Student: My starting design is a nanobody against a halobacterial output domain-containing protein from Natronoarchaeum.

The target is: MDIPPDAETVEIDLDTAVDVQILELVARVADRPVLELPALFDVVDSEALDVIVRDGIGITAMFEYADCMVHIDGTQIAVELLPG

The nanobody, numbered sequentially, is: QVQLVESGGGLVQAGGSLRLSCAVSGRILSSSFVGWFRQAPGKEREFVATIMWGKALILYADSVKGRFTISRDTAKNMVFLQMNSLKIEDTALYYCAVRHRNYRGPAGFRGYYKYWGQGTQVTVSS

This is the structural model for those sequences.
Amino acid sequence: MDIPPDAETVEIDLDTAVDVQILELVARVADRPVLELPALFDVVDSEALDVIVRDGIGITAMFEYADCMVHIDGTQIAVELLPG
Amino acid sequence: QVQLVESGGGLVQAGGSLRLSCAVSGRILSSSFVGWFRQAPGKEREFVATIMWGKALILYADSVKGRFTISRDTAKNMVFLQMNSLKIEDTALYYCAVRHRNYRGPAGFRGYYKYWGQGTQVTVSS
Repeated sequence: MDIPPDAETVEIDLDTAVDVQILELVARVADRPVLELPALFDVVDSEALDVIVRDGIGITAMFEYADCMVHIDGTQIAVELLPG
Repeated sequence: QVQLVESGGGLVQAGGSLRLSCAVSGRILSSSFVGWFRQAPGKEREFVATIMWGKALILYADSVKGRFTISRDTAKNMVFLQMNSLKIEDTALYYCAVRHRNYRGPAGFRGYYKYWGQGTQVTVSS
């Protein structure tokens, strides 16, 4: 797995919406309340996230969100703070 | 109607780098994906990387993540693939391709690319 060593990583909980898990991890990494974060779905399509998690075998998705880089494969979410 | 022209292929030693370019003519919607696929002799065409035209979403095959970087220049209607740390198994004909919509299905982001270029050859030698 080619995730930066400074990234904070969680295993995806399939019983919880993946967008919620992304928001919570980004809020923690960026040290900002969830309510102060930009709208996630202005950056990434909800249908795209579902496909990545459920059918994305051998694929990792990446996107910039709230001054972070988010990495998602079928099992993990990893978040790293981007340099300002 | 979309037309695609790849360039930048060539012969390179293992560990080396190449940068592929894809010039896209025609209208590209913000929800479209422009990506790269490759086909080695005797193998099926495989997904390499794709980027959503209007948003920051990028997807990589795990075999290339960390070595390849996809990017785009919307003003010039171009997509690029920077390939670093090249390996012999990266040898293939590399295709640029466009899909106009983001849809569900068993192929996910690997399937239903409607427009394809003619390909550019990348050959990695030991």

How does it sit?

Tutor: Every structure and binding effect here is computed, not measured. Binder I58, Y60 and D62 form backbone hydrogen bonds with target M62, T60 and G58, along a strand edge. Binder L57 and L59, in CDR2, meet hydrophobic side chains, while CDR3 lies against the target helix around A48 and V51.

Student: Binder R110, in CDR3, hydrogen-bonds to target I57's backbone and rests on target I59. Is R110->E worth pursuing for binding?

Tutor: No, predicted binding is far worse, with no reliable pose. Glutamate cannot donate that hydrogen bond, and this acidic target may repel it.

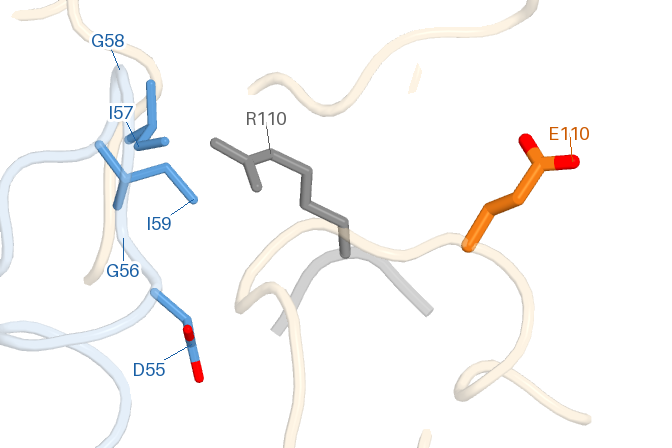
R110->E overlaid on the earlier pose near target I57 and I59, with the old side chain gray, the new orange and target residues blue. Here and below, any dashes link polar atoms that lie close in one sampled model; the discussion ignores those that don't recur across predictions.

Student: Binder R104, also in CDR3, lies against target E47. Would I regret ordering R104->G?

Tutor: Probably; modelled binding drops sharply and the placement becomes uncertain. In this version of the loop, losing the positive charge or adding flexibility may be costly.

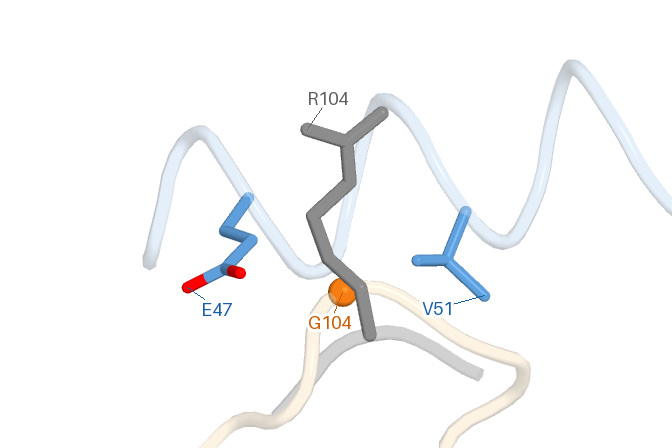
R104->G with target E47 and V51.

Student: Binder P106, in CDR3, has no consistent contact. Tell me what P106->N does to affinity.

Tutor: It raises predicted affinity and becomes the baseline. The asparagine only grazes target D55, so releasing proline's backbone constraint may matter more than that contact.

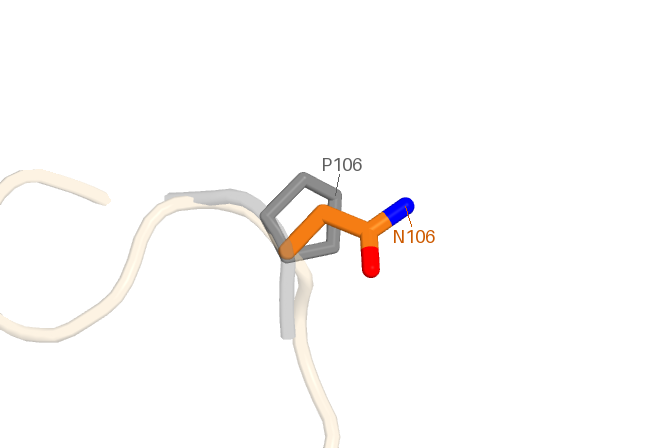
P106->N, with no target residue close enough to draw.

Student: Binder F109, in CDR3, covers target A48, V51 and I52. Will F109->I engage the target more strongly?

Tutor: No, less strongly in the prediction. Isoleucine keeps target V51 and I52 but loses A48, probably because it covers less of the helix than the ring does.

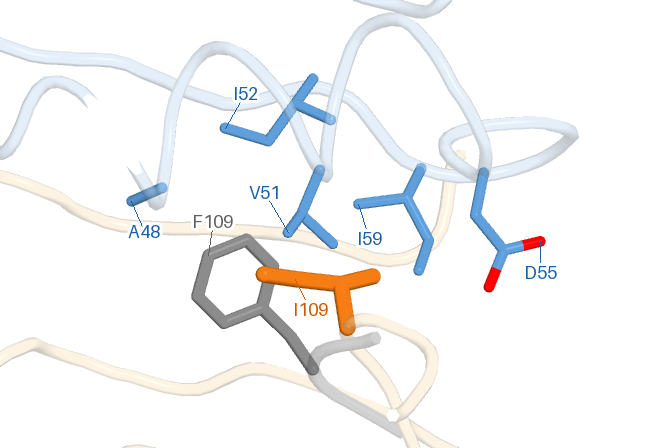
F109->I with target A48, V51 and I52.

Student: Binder A107, in CDR3, makes no lasting contact. Is A107->P worth pursuing?

Tutor: No, it is predicted to bind far worse, without a dependable pose. Contacts don't explain that; proline may distort the loop.

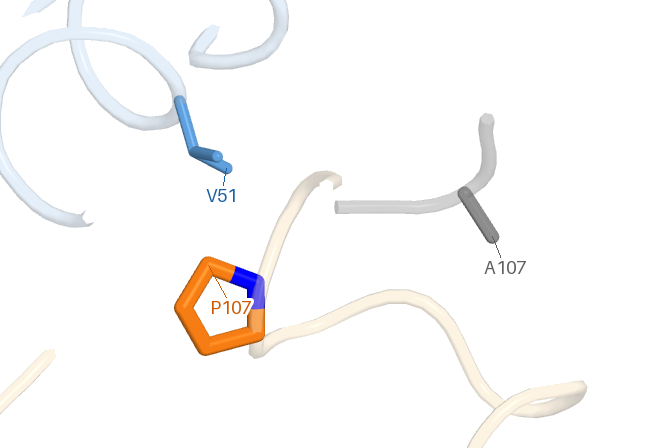
A107->P overlaid on the earlier pose near target V51.

Student: Would I regret combining them as A107->P/R110->E, replacing the non-contacting alanine and the arginine at target I57 and I59?

Tutor: Probably; computed binding is worse than the baseline's. Neither new residue holds a contact, and binder F109 leaves target A48 and V51, though binder L59 gains target I52. The contacts don't explain why the pair suffers less than either substitution alone.

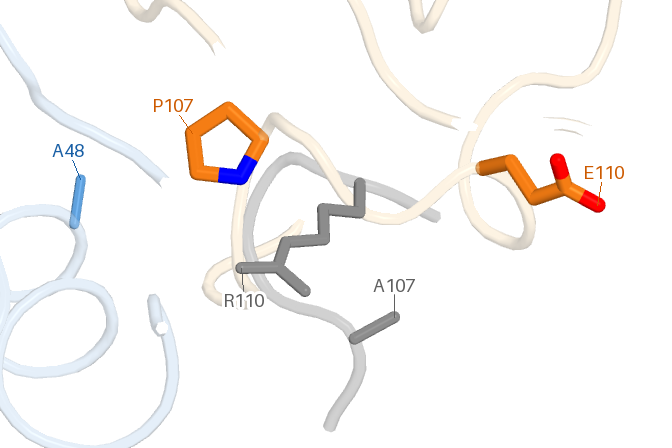
A107->P/R110->E near target A48, with the old binder overlaid on the new pose.

Student: Binder L59, in CDR2, sits on target I59 and A61. What does L59->K do to affinity?

Tutor: It greatly lowers predicted affinity, and no convincing pose emerges. Burying a charge against that hydrophobic strand surface is the likely problem.

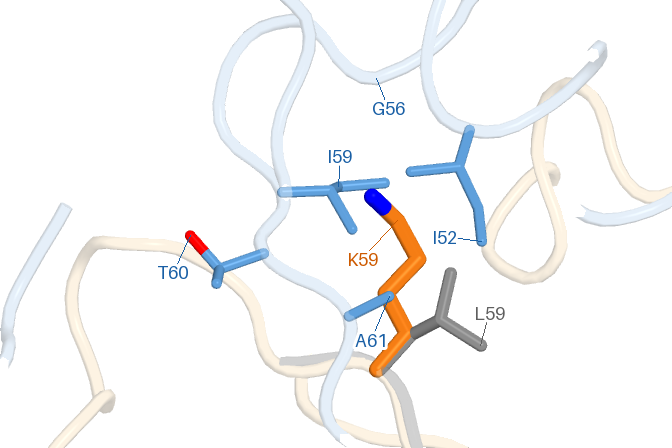
L59->K overlaid on the earlier pose near target I52, I59 and A61.

Student: Back to binder F109, on target A48, V51 and I52. Will F109->G strengthen binding?

Tutor: No, the model has it much weaker, with no settled placement. Glycine presumably gives up even the partial hydrophobic coverage that isoleucine offers.

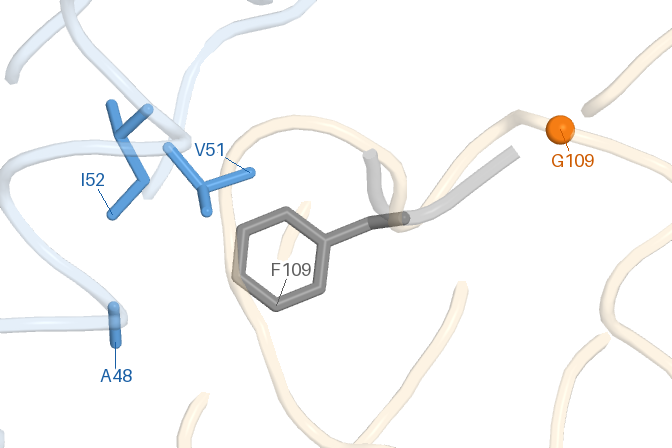
F109->G overlaid on the earlier pose near target A48, V51 and I52.

Student: Binder L57, in CDR2, lightly brushes target V44, A48, I52 and A61 through F63. Is L57->I worth pursuing?

Tutor: No, expected binding is far worse and the pose is unreliable. Both side chains are hydrophobic, so shape is the suspect: branching next to the backbone may fit poorly between the target's helix and strand.

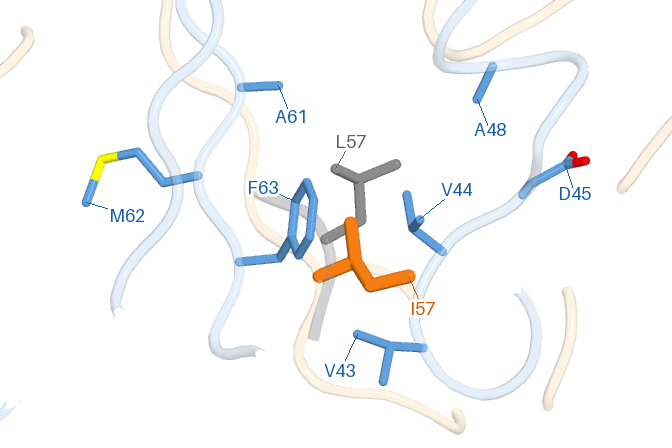
L57->I with target V44, A48 and F63.

Student: Binder M52, in CDR2, has no regular partner on the target. Is M52->Q something I'd regret ordering?

Tutor: No, it improves predicted binding and joins P106->N in the baseline. Glutamine just reaches target D45, and a polar amide plausibly suits that acidic neighbour better than methionine.

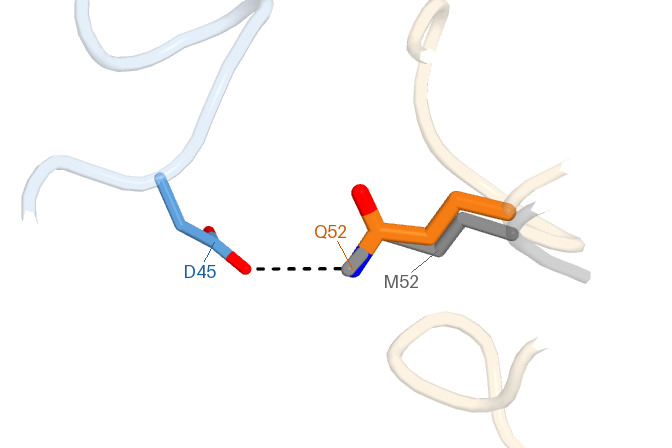
M52->Q with target D45.

Student: In CDR3, binder G105 skims target D55, and binder F109 still covers target A48, V51 and I52. Tell me what G105->F/F109->Y does to affinity.

Tutor: It lowers computed affinity a great deal. The new phenylalanine only brushes target V51 and D55, the tyrosine has no stable contact, and binder R110 lets go of target I57 and I59. The loop seems displaced, but this variant alone cannot apportion blame.

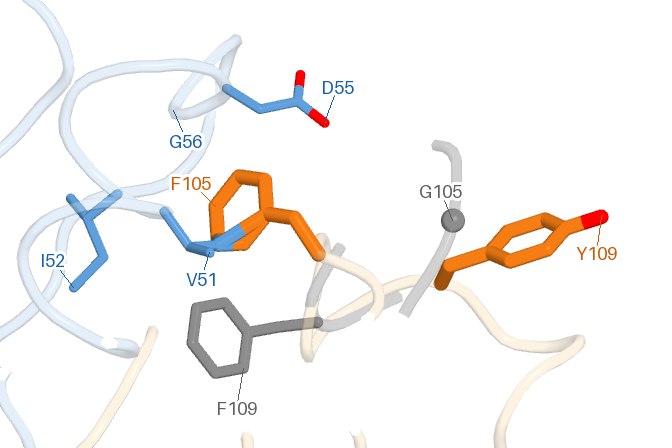
G105->F/F109->Y near target V51, I52 and D55, with the old binder overlaid on the new pose.

Student: Will F109->Y alone, replacing the ring on that same helix patch, engage more strongly?

Tutor: No, less strongly by prediction, though the drop is smaller, suggesting G105->F adds harm. Tyrosine again leaves the patch, perhaps because its hydroxyl is awkward to bury, and binder R110 loses its hold. Binder R104 gains a salt bridge with target E47, and binder N106 a hydrogen bond to target D55's backbone, apparently without compensating.

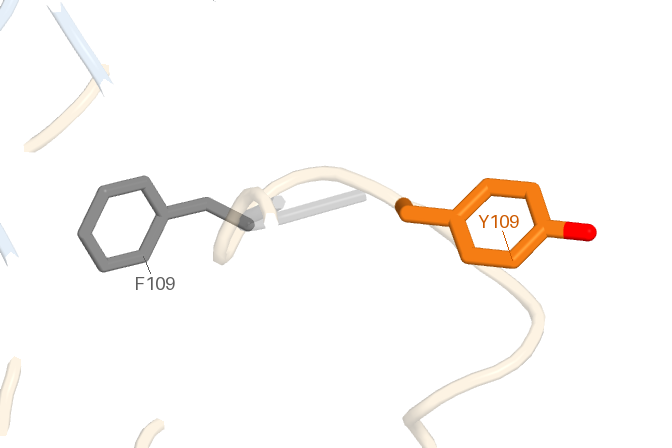
F109->Y, with the old binder overlaid on the new pose and no target residue close enough to draw.

Student: Binder G108, in CDR3, makes only glancing contact with target V51. Is G108->T worth pursuing?

Tutor: Yes, it is predicted to bind better, so the baseline takes it. Threonine settles on target I59, probably supplying packing that glycine cannot. The interface also shifts: binder F33 meets target A48, binder Q52 presses against target D45, and binder K55 hydrogen-bonds to target F41's backbone. Meanwhile binder L59 leaves target I59, and binder F109 leaves target A48 and V51.

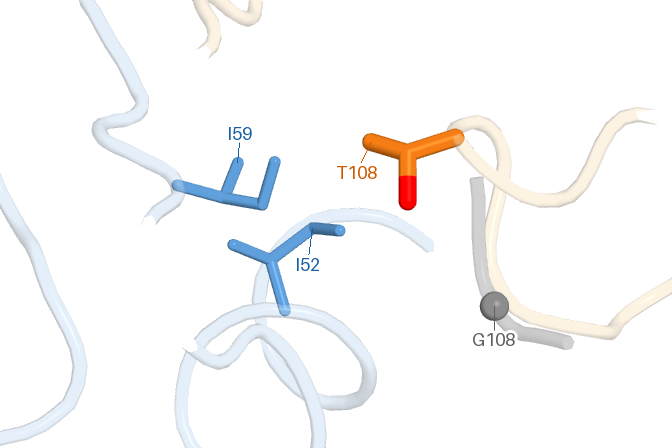
G108->T near target I52 and I59, with the old binder overlaid on the new pose.

Student: In CDR3, binder R99 has no persistent contact, and binder R104 now forms a salt bridge with target E47. Would I regret R99->L/R104->G?

Tutor: No, modelled binding improves, and both enter the baseline. Leucine makes no firm contact, and glycine only grazes target E47 and V51, so contacts don't explain the gain. R104->G may be tolerated now because of R99->L or the intervening substitutions; neither change can be credited alone.

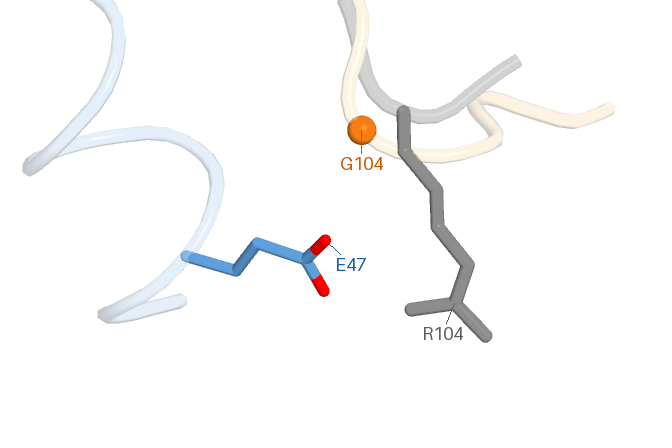
R104->G with target E47.

Student: Binder N106 now rests on target V51, and binder T108 on target I59. What does N106->T/T108->I do to affinity?

Tutor: Predicted affinity falls steeply. Isoleucine keeps target I59, but the new threonine loses target V51. Binder F33, Q52 and K55 lose their packing on target A48, D45 and V44, although that lysine gains a salt bridge with target D45. Either substitution could be tilting the binder.

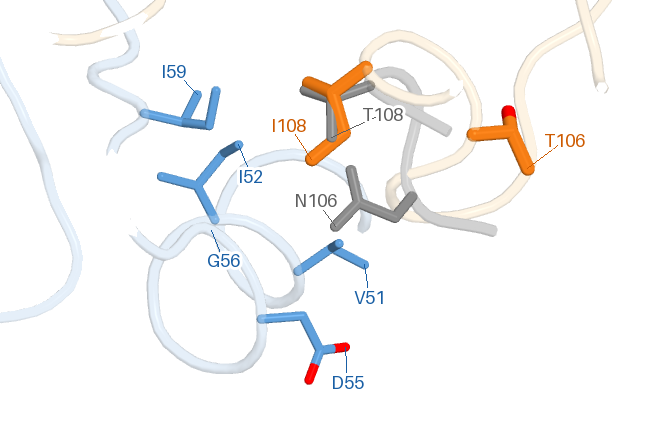
N106->T/T108->I with target V51, I52 and I59.

Student: Binder L59 now contacts target I52 and A61, and binder G105 brushes target V51. Will L59->I/G105->T engage more strongly?

Tutor: No, about as strongly in the prediction, so the baseline stays. Isoleucine keeps both contacts and adds target I59, while threonine still only brushes target V51. Binder D62 gains a hydrogen bond to target I59's backbone, but binder L57 loses target A48. Keeping binder position 59 hydrophobic probably preserves the fit.

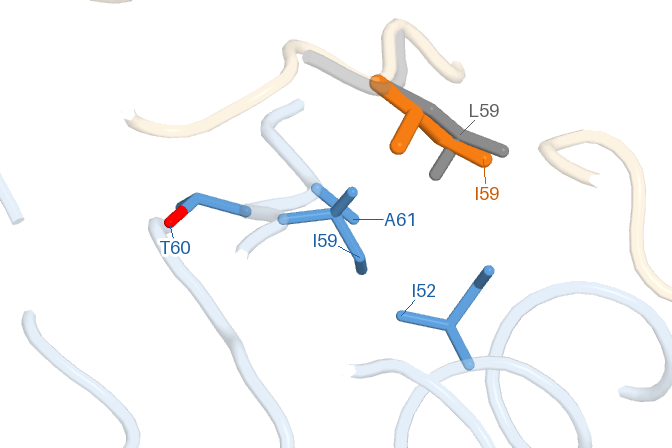
L59->I with target I52, I59 and A61.

Student: In CDR2, binder A56 nestles against target V43 with a backbone hydrogen bond, and binder L57 lies on target V44 and A48. Is A56->M/L57->V worth pursuing?

Tutor: No, computed binding is far worse, with no trustworthy pose. Methionine may crowd the backbone pairing, and valine branches early like the isoleucine tried at binder position 57, but their effects cannot be separated.

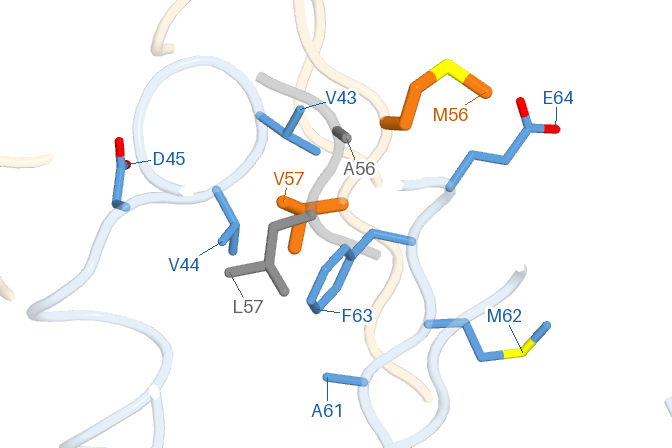
A56->M/L57->V with target V43, V44 and F63.

Student: Which design comes out best?

Tutor: The one carrying M52->Q/R99->L/R104->G/P106->N/G108->T. It is predicted to bind far better than the start, with a confidently modelled interface.

Its sequence is: QVQLVESGGGLVQAGGSLRLSCAVSGRILSSSFVGWFRQAPGKEREFVATIQWGKALILYADSVKGRFTISRDTAKNMVFLQMNSLKIEDTALYYCAVLHRNYGGNATFRGYYKYWGQGTQVTVSS

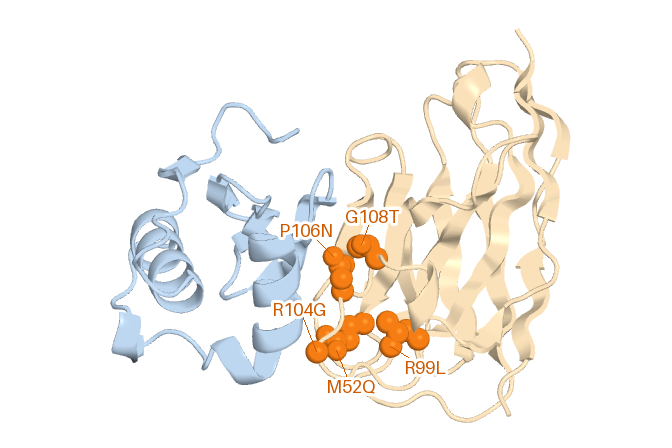
The whole final complex, with the target pale blue, the binder pale orange and side chains that differ from the start as orange spheres.

Student: So what does this target want from a binder?

Tutor: The predicted interface rests on backbone pairing: binder I58, Y60 and D62 with target M62, T60 and G58, and binder A56 with target V43. Binder K55 and K65 add hydrogen bonds at the edges. Binder F33 and F47 cover target A48 and I59.

Among the binder positions varied, the predictions favor leucine at 57 and a hydrophobic residue at 59, facing target V44, A48, I52 and A61. They also favor glutamine at 52 to hydrogen-bond with target D45, asparagine at 106 by target V51, and threonine at 108 on target I59.

They disfavor lysine at binder position 59, early branching at 57, proline at 107 and glutamate at 110. Phenylalanine beats every alternative tried at 109, although neither it nor binder R110 is a main contact in the final model. A salt bridge to target E47 appears optional, depending on the rest of the binder.